Scientist: The target is COMM domain-containing protein 1 from Dictyostelium discoideum: MDQPKYFSSLLGFLLKKEYEKDEDCKSLETLKEMVFSEQDDVTLELIEFTYNKCFEIIQKASYSDMQISTFENIVKESDFTTVQQECLNKFWKVNKKKIHEIIYKTTRFNNSLQKISWRIDVKTKSKEISEINEPVSIVELKLKNTNTNNNNNNKNDLIRFEMDKNQLEETLQQINSIQKHLQAKSL

The starting nanobody, numbered sequentially, is: QLQLVESGGGLVQAGGSMRLSCAASGTYTTPVMGWHRQAPGKQRELVAKIFKDIIIIDDSVKGRFTISRDNTKNTVYLQMNSLKVEDTAVYYCAARLPSNLSRQYWGQGTQVTVSS

Co-folded model of the target and the binder:
């Protein structure tokens, strides 16, 4: 269990089972057969214990999209062996981005905001009597659909709407409130 | 029923190279596949295994043998370099399906003879 090739292969299987959701990687019996079949002293119970210990630290790191240096510090303070620590650090360095993309796709709403564009227009009056001067903003949100093929659907990835000054002020207040809550949950 | 067809093998001088291949048929799932060998008077031993991109290779052949897979042909290859007389054996392709790991499938075996 403490050799790099076996531990690295366990982590590779973990990636396929827990993140890639590979249909052929559903059971730890497959992991035992693939990686540990020639090691009579490696029981399924030991594999399960080791696997779950690895998954706990990787899952924690994946939720926060943990920086590589932070991951290395946590692993250094762990009870993993030196060989295991090296494998974990390499695993995170190589797979951090892939895991982030997988989690992003599975936890996002169907549409995500890519870009905000805006312009200011002035409403003009008809021929009644010269009166004008209501500025409005035209706001455009560009969205990305989270389906398997970007832009496979129609043009519903653009939303345009008008906002007057009062609506802009209210929206800004709501956005500031959201930001305050996000900062309060930052650890 | 999973079937394994091996090819390659034969006689080679020490220091030479050889490539074995094993084609799997009768499954749509990806099997755990590999190579075992049996020298005269000895027990059959694992040489290498491959499953998806996960590879296990025995220490006795590490650095000399390489296992790979071609998914378009559903075929596994064993590239054997720097061959030694002690590599002389019958090489068997082996497979297990993730759906039934208790059943091991075997190829017919192919003789590899390394002469000095």
């Amino acid at each position: 269990m403490d050799q790099p090739k076996y531990f690295s292969s366990l982590l590779g299987f973990l990636l396929k089972k827990e993140y890639e959701k590979d249909e052929d990687c559903k059971s730890l019996e497959t992991l035992k057969e693939m990686v540990f079949s020639e090691q009579d002293d490696v029981t399924l119970e030991l594999i399960e214990f080791t696997y779950n210990k690895c998954f706990e630290i990787i899952q924690k790191a994946s939720y926060s999209d943990m920086q590589i240096s932070t991951f290395e510090n946590i692993v250094k303070e762990s009870d993993f062996t030196t060989v295991q620590q090296e494998c974990l650090n390499k695993f995170w360095k190589v797979n951090k981005k892939k895991i982030h993309e997988i989690i992003y796709k599975t936890t996002r709403f169907n549409n995500s905001l890519q870009k905000i564009s805006w312009r200011i227009d002035v409403k003009t009056k008809s021929k009644e009597i010269s009166e004008i001067n209501e500025p409005v903003s035209i706001v455009e949100l560009k969205l990305k659909n989270t389906n398997t093929n970007n832009n496979n659907n129609n043009k519903n990835d653009l939303i345009r709407f008008e906002m007057d000054k009062n609506q802009l002020e209210e929206t800004l207040q709501q956005i500031n409130s959201i930001q305050k809550h996000l900062q309060a949950k930052s650890l | 029923q999973l079937q394994l067809v091996e090819s390659g093998g034969g006689l080679v001088q020490a220091g030479g190279s050889m490539r074995l291949s094993c084609a799997a048929s009768g499954t749509y799932t990806t099997p755990v596949m590999g190579w075992h060998r049996q020298a005269p008077g000895k027990q059959r031993e694992l040489v290498a295994k491959i499953f998806k991109d996960i590879i296990i290779i025995d220490d006795s052949v590490k650095g000399r043998f390489t296992i790979s897979r071609d998914n378009t042909k559903n075929t596994v290859y064993l590239q054997m370099n720097s061959l030694k007389v002690e590599d002389t054996a019958v090489y068997y392709c082996a497979a297990r399906l993730p759906s039934n790991l208790s059943r091991q499938y075997w190829g017919q075996g192919t003789q590899v003879t390394v002469s000095s």

All structures and binding effects here are computed predictions, not laboratory measurements.

What does I50F+F51Y+R96D do, across the binder's CDR2 and CDR3 loops?

Colleague: Computed binding goes down sharply, and the mutant cannot be placed reliably. In the parent, binder F51 rests against target D24, C25, T30 and M34, while binder R96 forms a salt bridge with target E33. Aspartate could repel that glutamate, though the swaps aren't separated here.

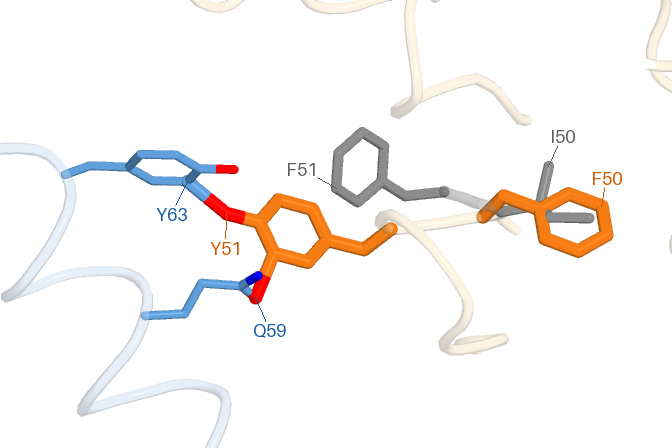
Binder F51Y+I50F with target Q59 and Y63, the old binder overlaid on the new pose, showing old side chains gray, new ones orange and target residues blue. Here and below, any dashes link polar atoms that lie close in one sampled model; the description keeps to bonds found in a majority of the models.

Scientist: What about I57Y+S102H, in CDR2 and CDR3?

Colleague: Computed binding goes down. Binder I57 makes a backbone hydrogen bond to target K5, which the tyrosine only grazes. Neither residue at binder position 102 holds a lasting contact, and binder I54 and I56 lose target S9 and V35, respectively.

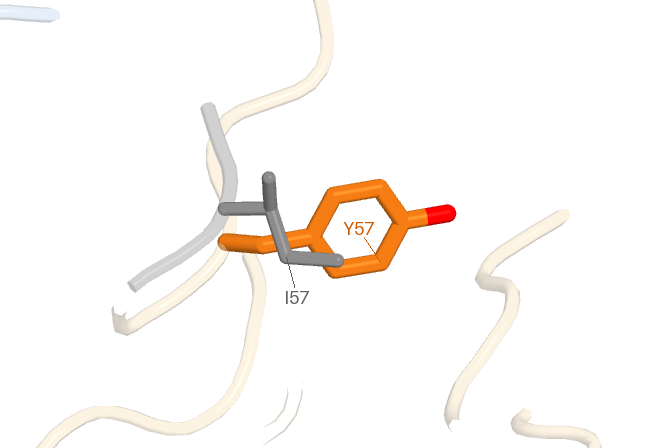
Binder I57Y, with no target residue near enough to draw.

Scientist: And I50F alone?

Colleague: It takes computed binding down slightly. Binder I50 brushes target M34, whereas phenylalanine finds no steady partner. This small cost suggests that I50F alone doesn't account for the first mutant's collapse.

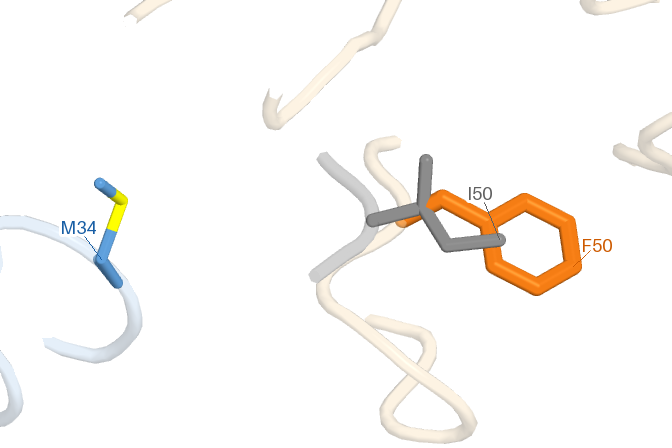
Binder I50F with target M34.

Scientist: How does V32E, in CDR1, fare?

Colleague: Computed binding goes up, and this mutant becomes the parent. Both side chains lie against target M34. Meanwhile, binder K49 gives up its bonds to target E33 and hydrogen-bonds to the backbone of M34 and V35. That rearrangement may help, but position 32's own contacts don't explain the gain.

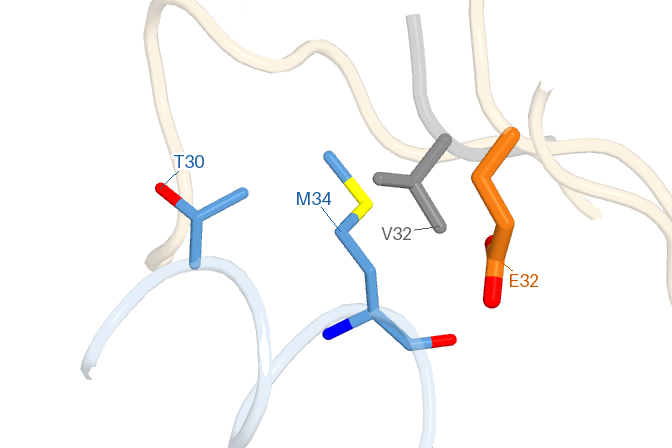
Binder V32E with target T30 and M34.

Scientist: What happens when that parent gets I57Y+P98R+L101I?

Colleague: Computed binding goes up, and all three swaps carry forward. In CDR3, binder P98 touches target D24 and M34, while arginine forms salt bridges with E23 and D24, a plausible fit for this acidic patch. Binder I101 keeps leucine's contacts with target T30, E33 and M34 but drops E29. Binder Y57 retains the backbone bond to target K5. This mutant alone can't assign the credit.

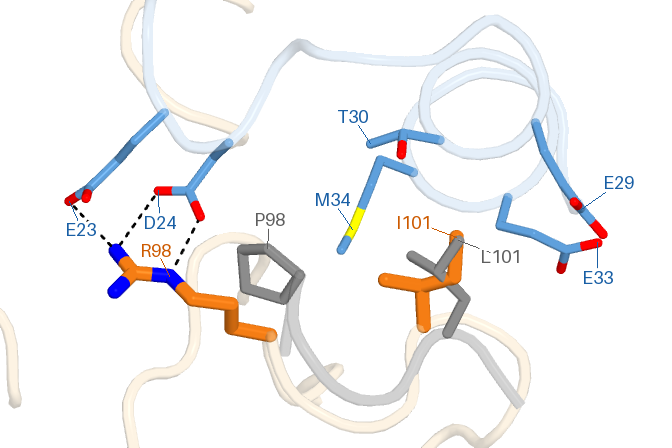
Binder L101I+P98R with target E23, D24, E29, T30, E33 and M34.

Scientist: What does R96H do in CDR3?

Colleague: It sends computed binding far down, leaving no trustworthy pose. The parent's R96 forms a salt bridge with target E33, hydrogen-bonds to its backbone and to S37, and leans on M34. Histidine is shorter and mostly neutral, so it probably can't sustain that network. The earlier mutant containing R96D fits this reading.

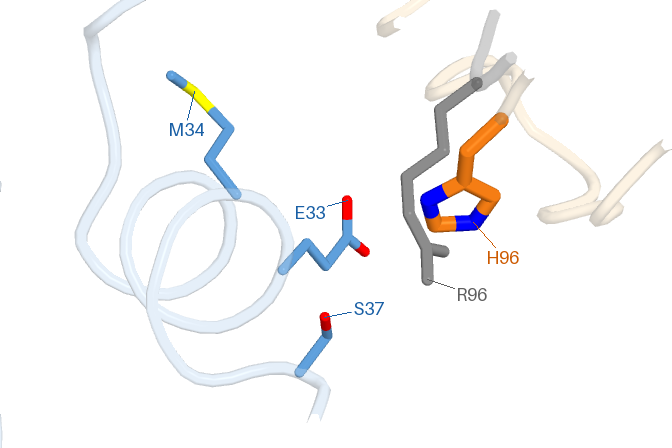
Binder R96H with target E33, M34 and S37.

Scientist: And F51I+R98K, in CDR2 and CDR3?

Colleague: Computed binding goes down a little. Binder K98 preserves the salt bridges to target E23 and D24, as its positive charge would suggest. Binder I51 keeps target M34 and gains V35, but loses the ring's contacts with F13, D24 and C25. Either swap could carry the small cost.

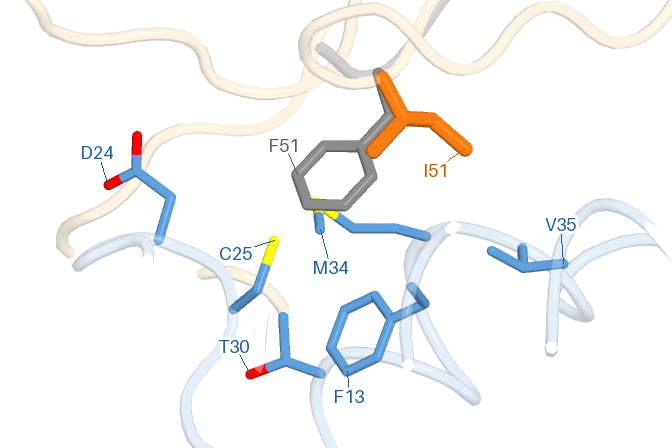
Binder F51I with target F13, D24, C25, T30, M34 and V35.

Scientist: Suppose the pair is F51I+I56L, both in CDR2?

Colleague: Computed binding is about level, so the parent stays. Binder I51 again sits against target M34 and V35. At binder position 56, leucine keeps target Y6 and trades V35 for K5 and S9. The aromatic ring at 51 therefore seems dispensable here, although the leucine may be compensating.

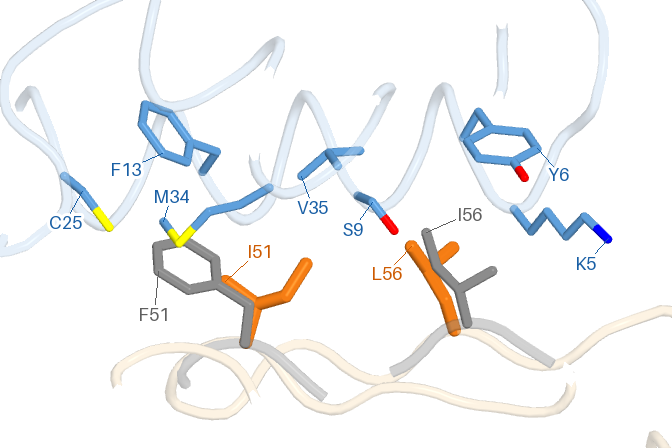
Binder F51I+I56L with target K5, Y6, S9, F13, C25, M34 and V35.

Scientist: What comes of P31W+E32W+I56V, in CDR1 and CDR2?

Colleague: Computed binding goes down steeply. Binder P31 touches target D24 and M34, while its replacement meets T30, E33 and M34. Binder W32 only skims target E33 and M34, and the smaller binder V56 keeps target Y6 but loses V35. Adjacent tryptophans may be too bulky here, though their effect isn't isolated.

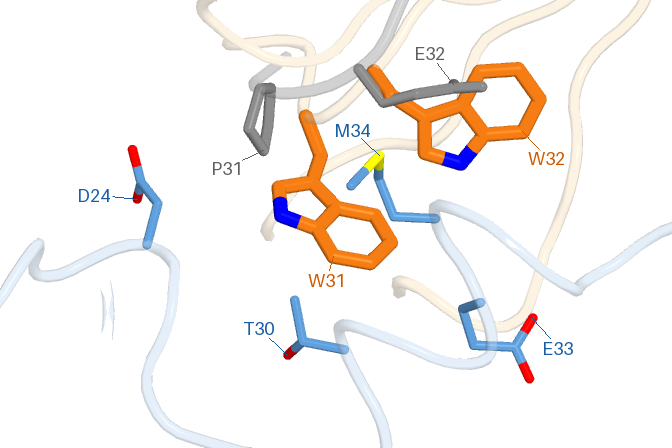
Binder P31W+E32W with target D24, T30, E33 and M34.

Scientist: How about R98G+I101R+S102G, all in CDR3?

Colleague: Together they bring computed binding down. Glycine at binder position 98 removes the salt bridges to target E23 and D24. Binder R101 makes only glancing contact with target E33, where isoleucine nestles against T30, E33 and M34. Binder G102 adds a backbone hydrogen bond to target E33, apparently too little to offset those losses.

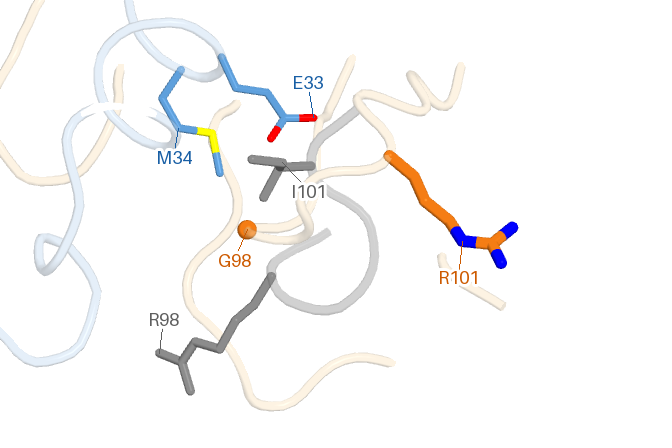
Binder I101R+R98G with target E33 and M34, the old binder overlaid on the new pose.

Scientist: What is the effect of K52H, in CDR2?

Colleague: Computed binding goes down. Binder K52 forms salt bridges with target D22 and D24 in an acidic loop. Histidine reaches the same aspartates, but through hydrogen bonds. Since this is the only swap, it suggests that the loop favors a full positive charge over a merely polar partner.

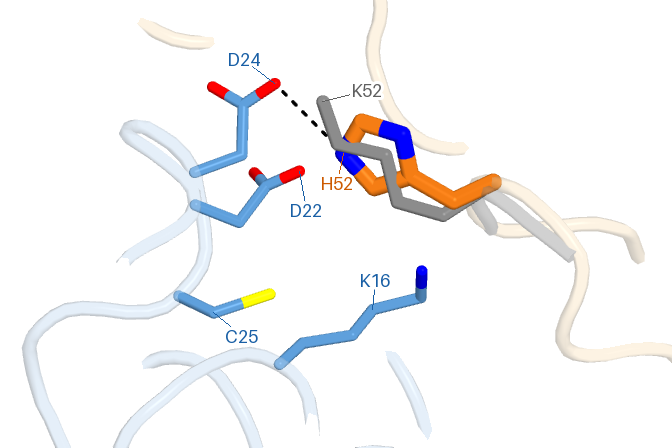
Binder K52H with target K16, D22, D24 and C25.

Scientist: And E32W+I54Y+I56V, across CDR1 and CDR2?

Colleague: For this mutant, computed binding goes down. Binder W32 stays against target M34 and hydrogen-bonds to its backbone. Binder I54 lies on target S9 and F13, whereas tyrosine bonds to their backbones and touches V35. Binder V56 loses target Y6 and scarcely reaches V35. The added hydrogen bonds may not repay the lost nonpolar contact.

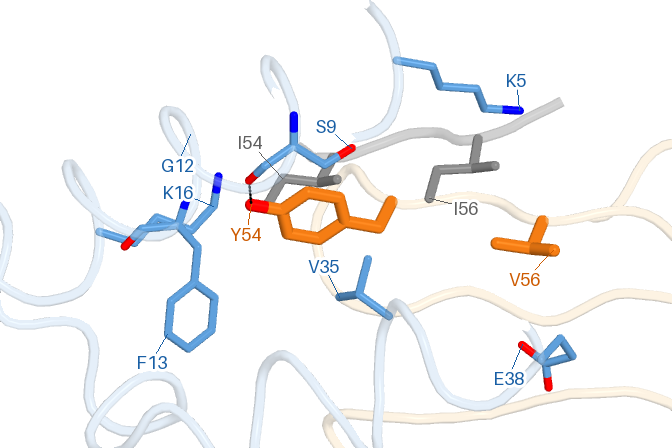
Binder I54Y+I56V with target K5, S9, G12, F13, K16, V35 and E38.

Scientist: What about I101L, restoring the starting residue in CDR3?

Colleague: The reversal takes computed binding down. Binder I101 contacts target T30, E33 and M34, while leucine here keeps only M34. The two are the same size, so isoleucine's branching near the backbone probably suits this helix better. This isolates a predicted benefit of I101 in the current parent.

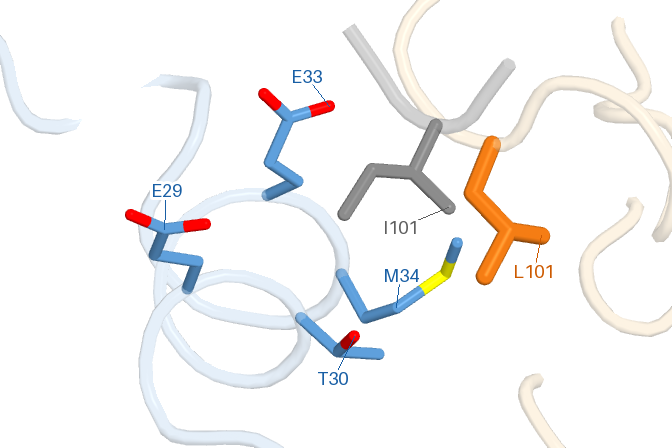
Binder I101L with target E29, T30, E33 and M34.

Scientist: How does P31L+E32L, in CDR1, turn out?

Colleague: Computed binding goes up, and both swaps are kept. Binder L31 touches target D24 and M34, as proline does. Binder L32 remains against target M34 and removes a negative charge close to target E38. Less repulsion and a nonpolar neighbor for methionine are plausible reasons, but neither swap appears alone.

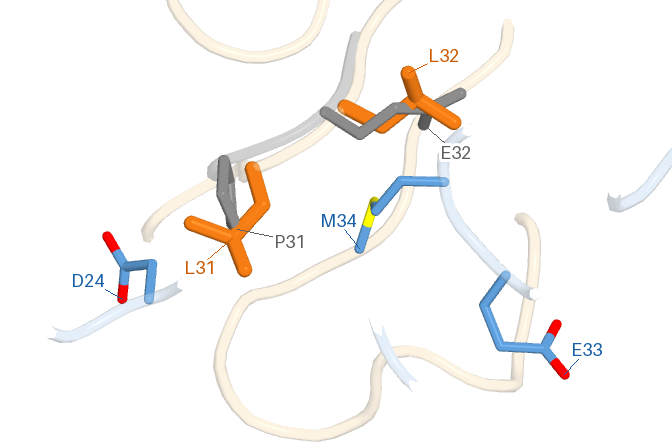
Binder P31L+E32L with target D24, E33 and M34.

Scientist: Which design comes out best overall?

Colleague: That one, carrying P31L+V32L+I57Y+P98R+L101I, with computed binding far above the start: QLQLVESGGGLVQAGGSMRLSCAASGTYTTLLMGWHRQAPGKQRELVAKIFKDIIIYDDSVKGRFTISRDNTKNTVYLQMNSLKVEDTAVYYCAARLRSNISRQYWGQGTQVTVSS

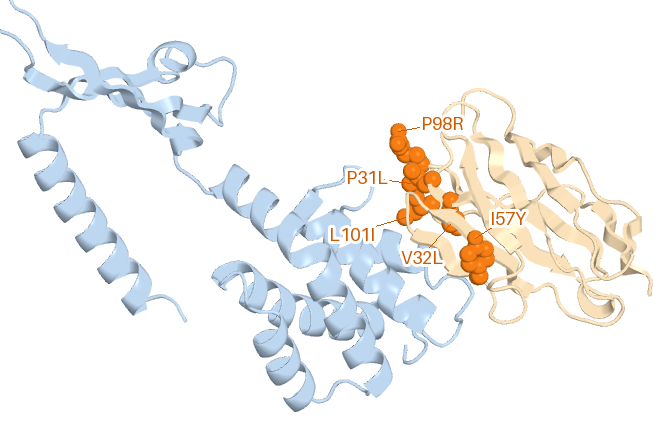
The final complex, with the target pale blue, the binder pale orange and side chains that differ from the start as orange spheres.

Scientist: So what does this target want from a binder?

Colleague: The predictions favor nonpolar side chains around target M34, supplied by binder L31, L32, F51 and I101, with isoleucine preferred over leucine at 101. Binder I54 and I56 cover the target helix bearing Y6, S9 and F13.

Around that core, they favor complementary charges. Binder R96 pairs with target E33, and binder K52 with target D22 and D24, both supported by single swaps. The final model also pairs binder R98 with target D24, binder K49 with target E38, and binder D53 and D59 with target K16 and K5, respectively.

They disfavor losing the positive charge at binder 96 or 52 and, mildly, phenylalanine at 50. Tryptophans at 31 and 32, tyrosine at 54, valine at 56, glycine at 98 and arginine at 101 also look unfavorable, though that evidence comes only from combined swaps.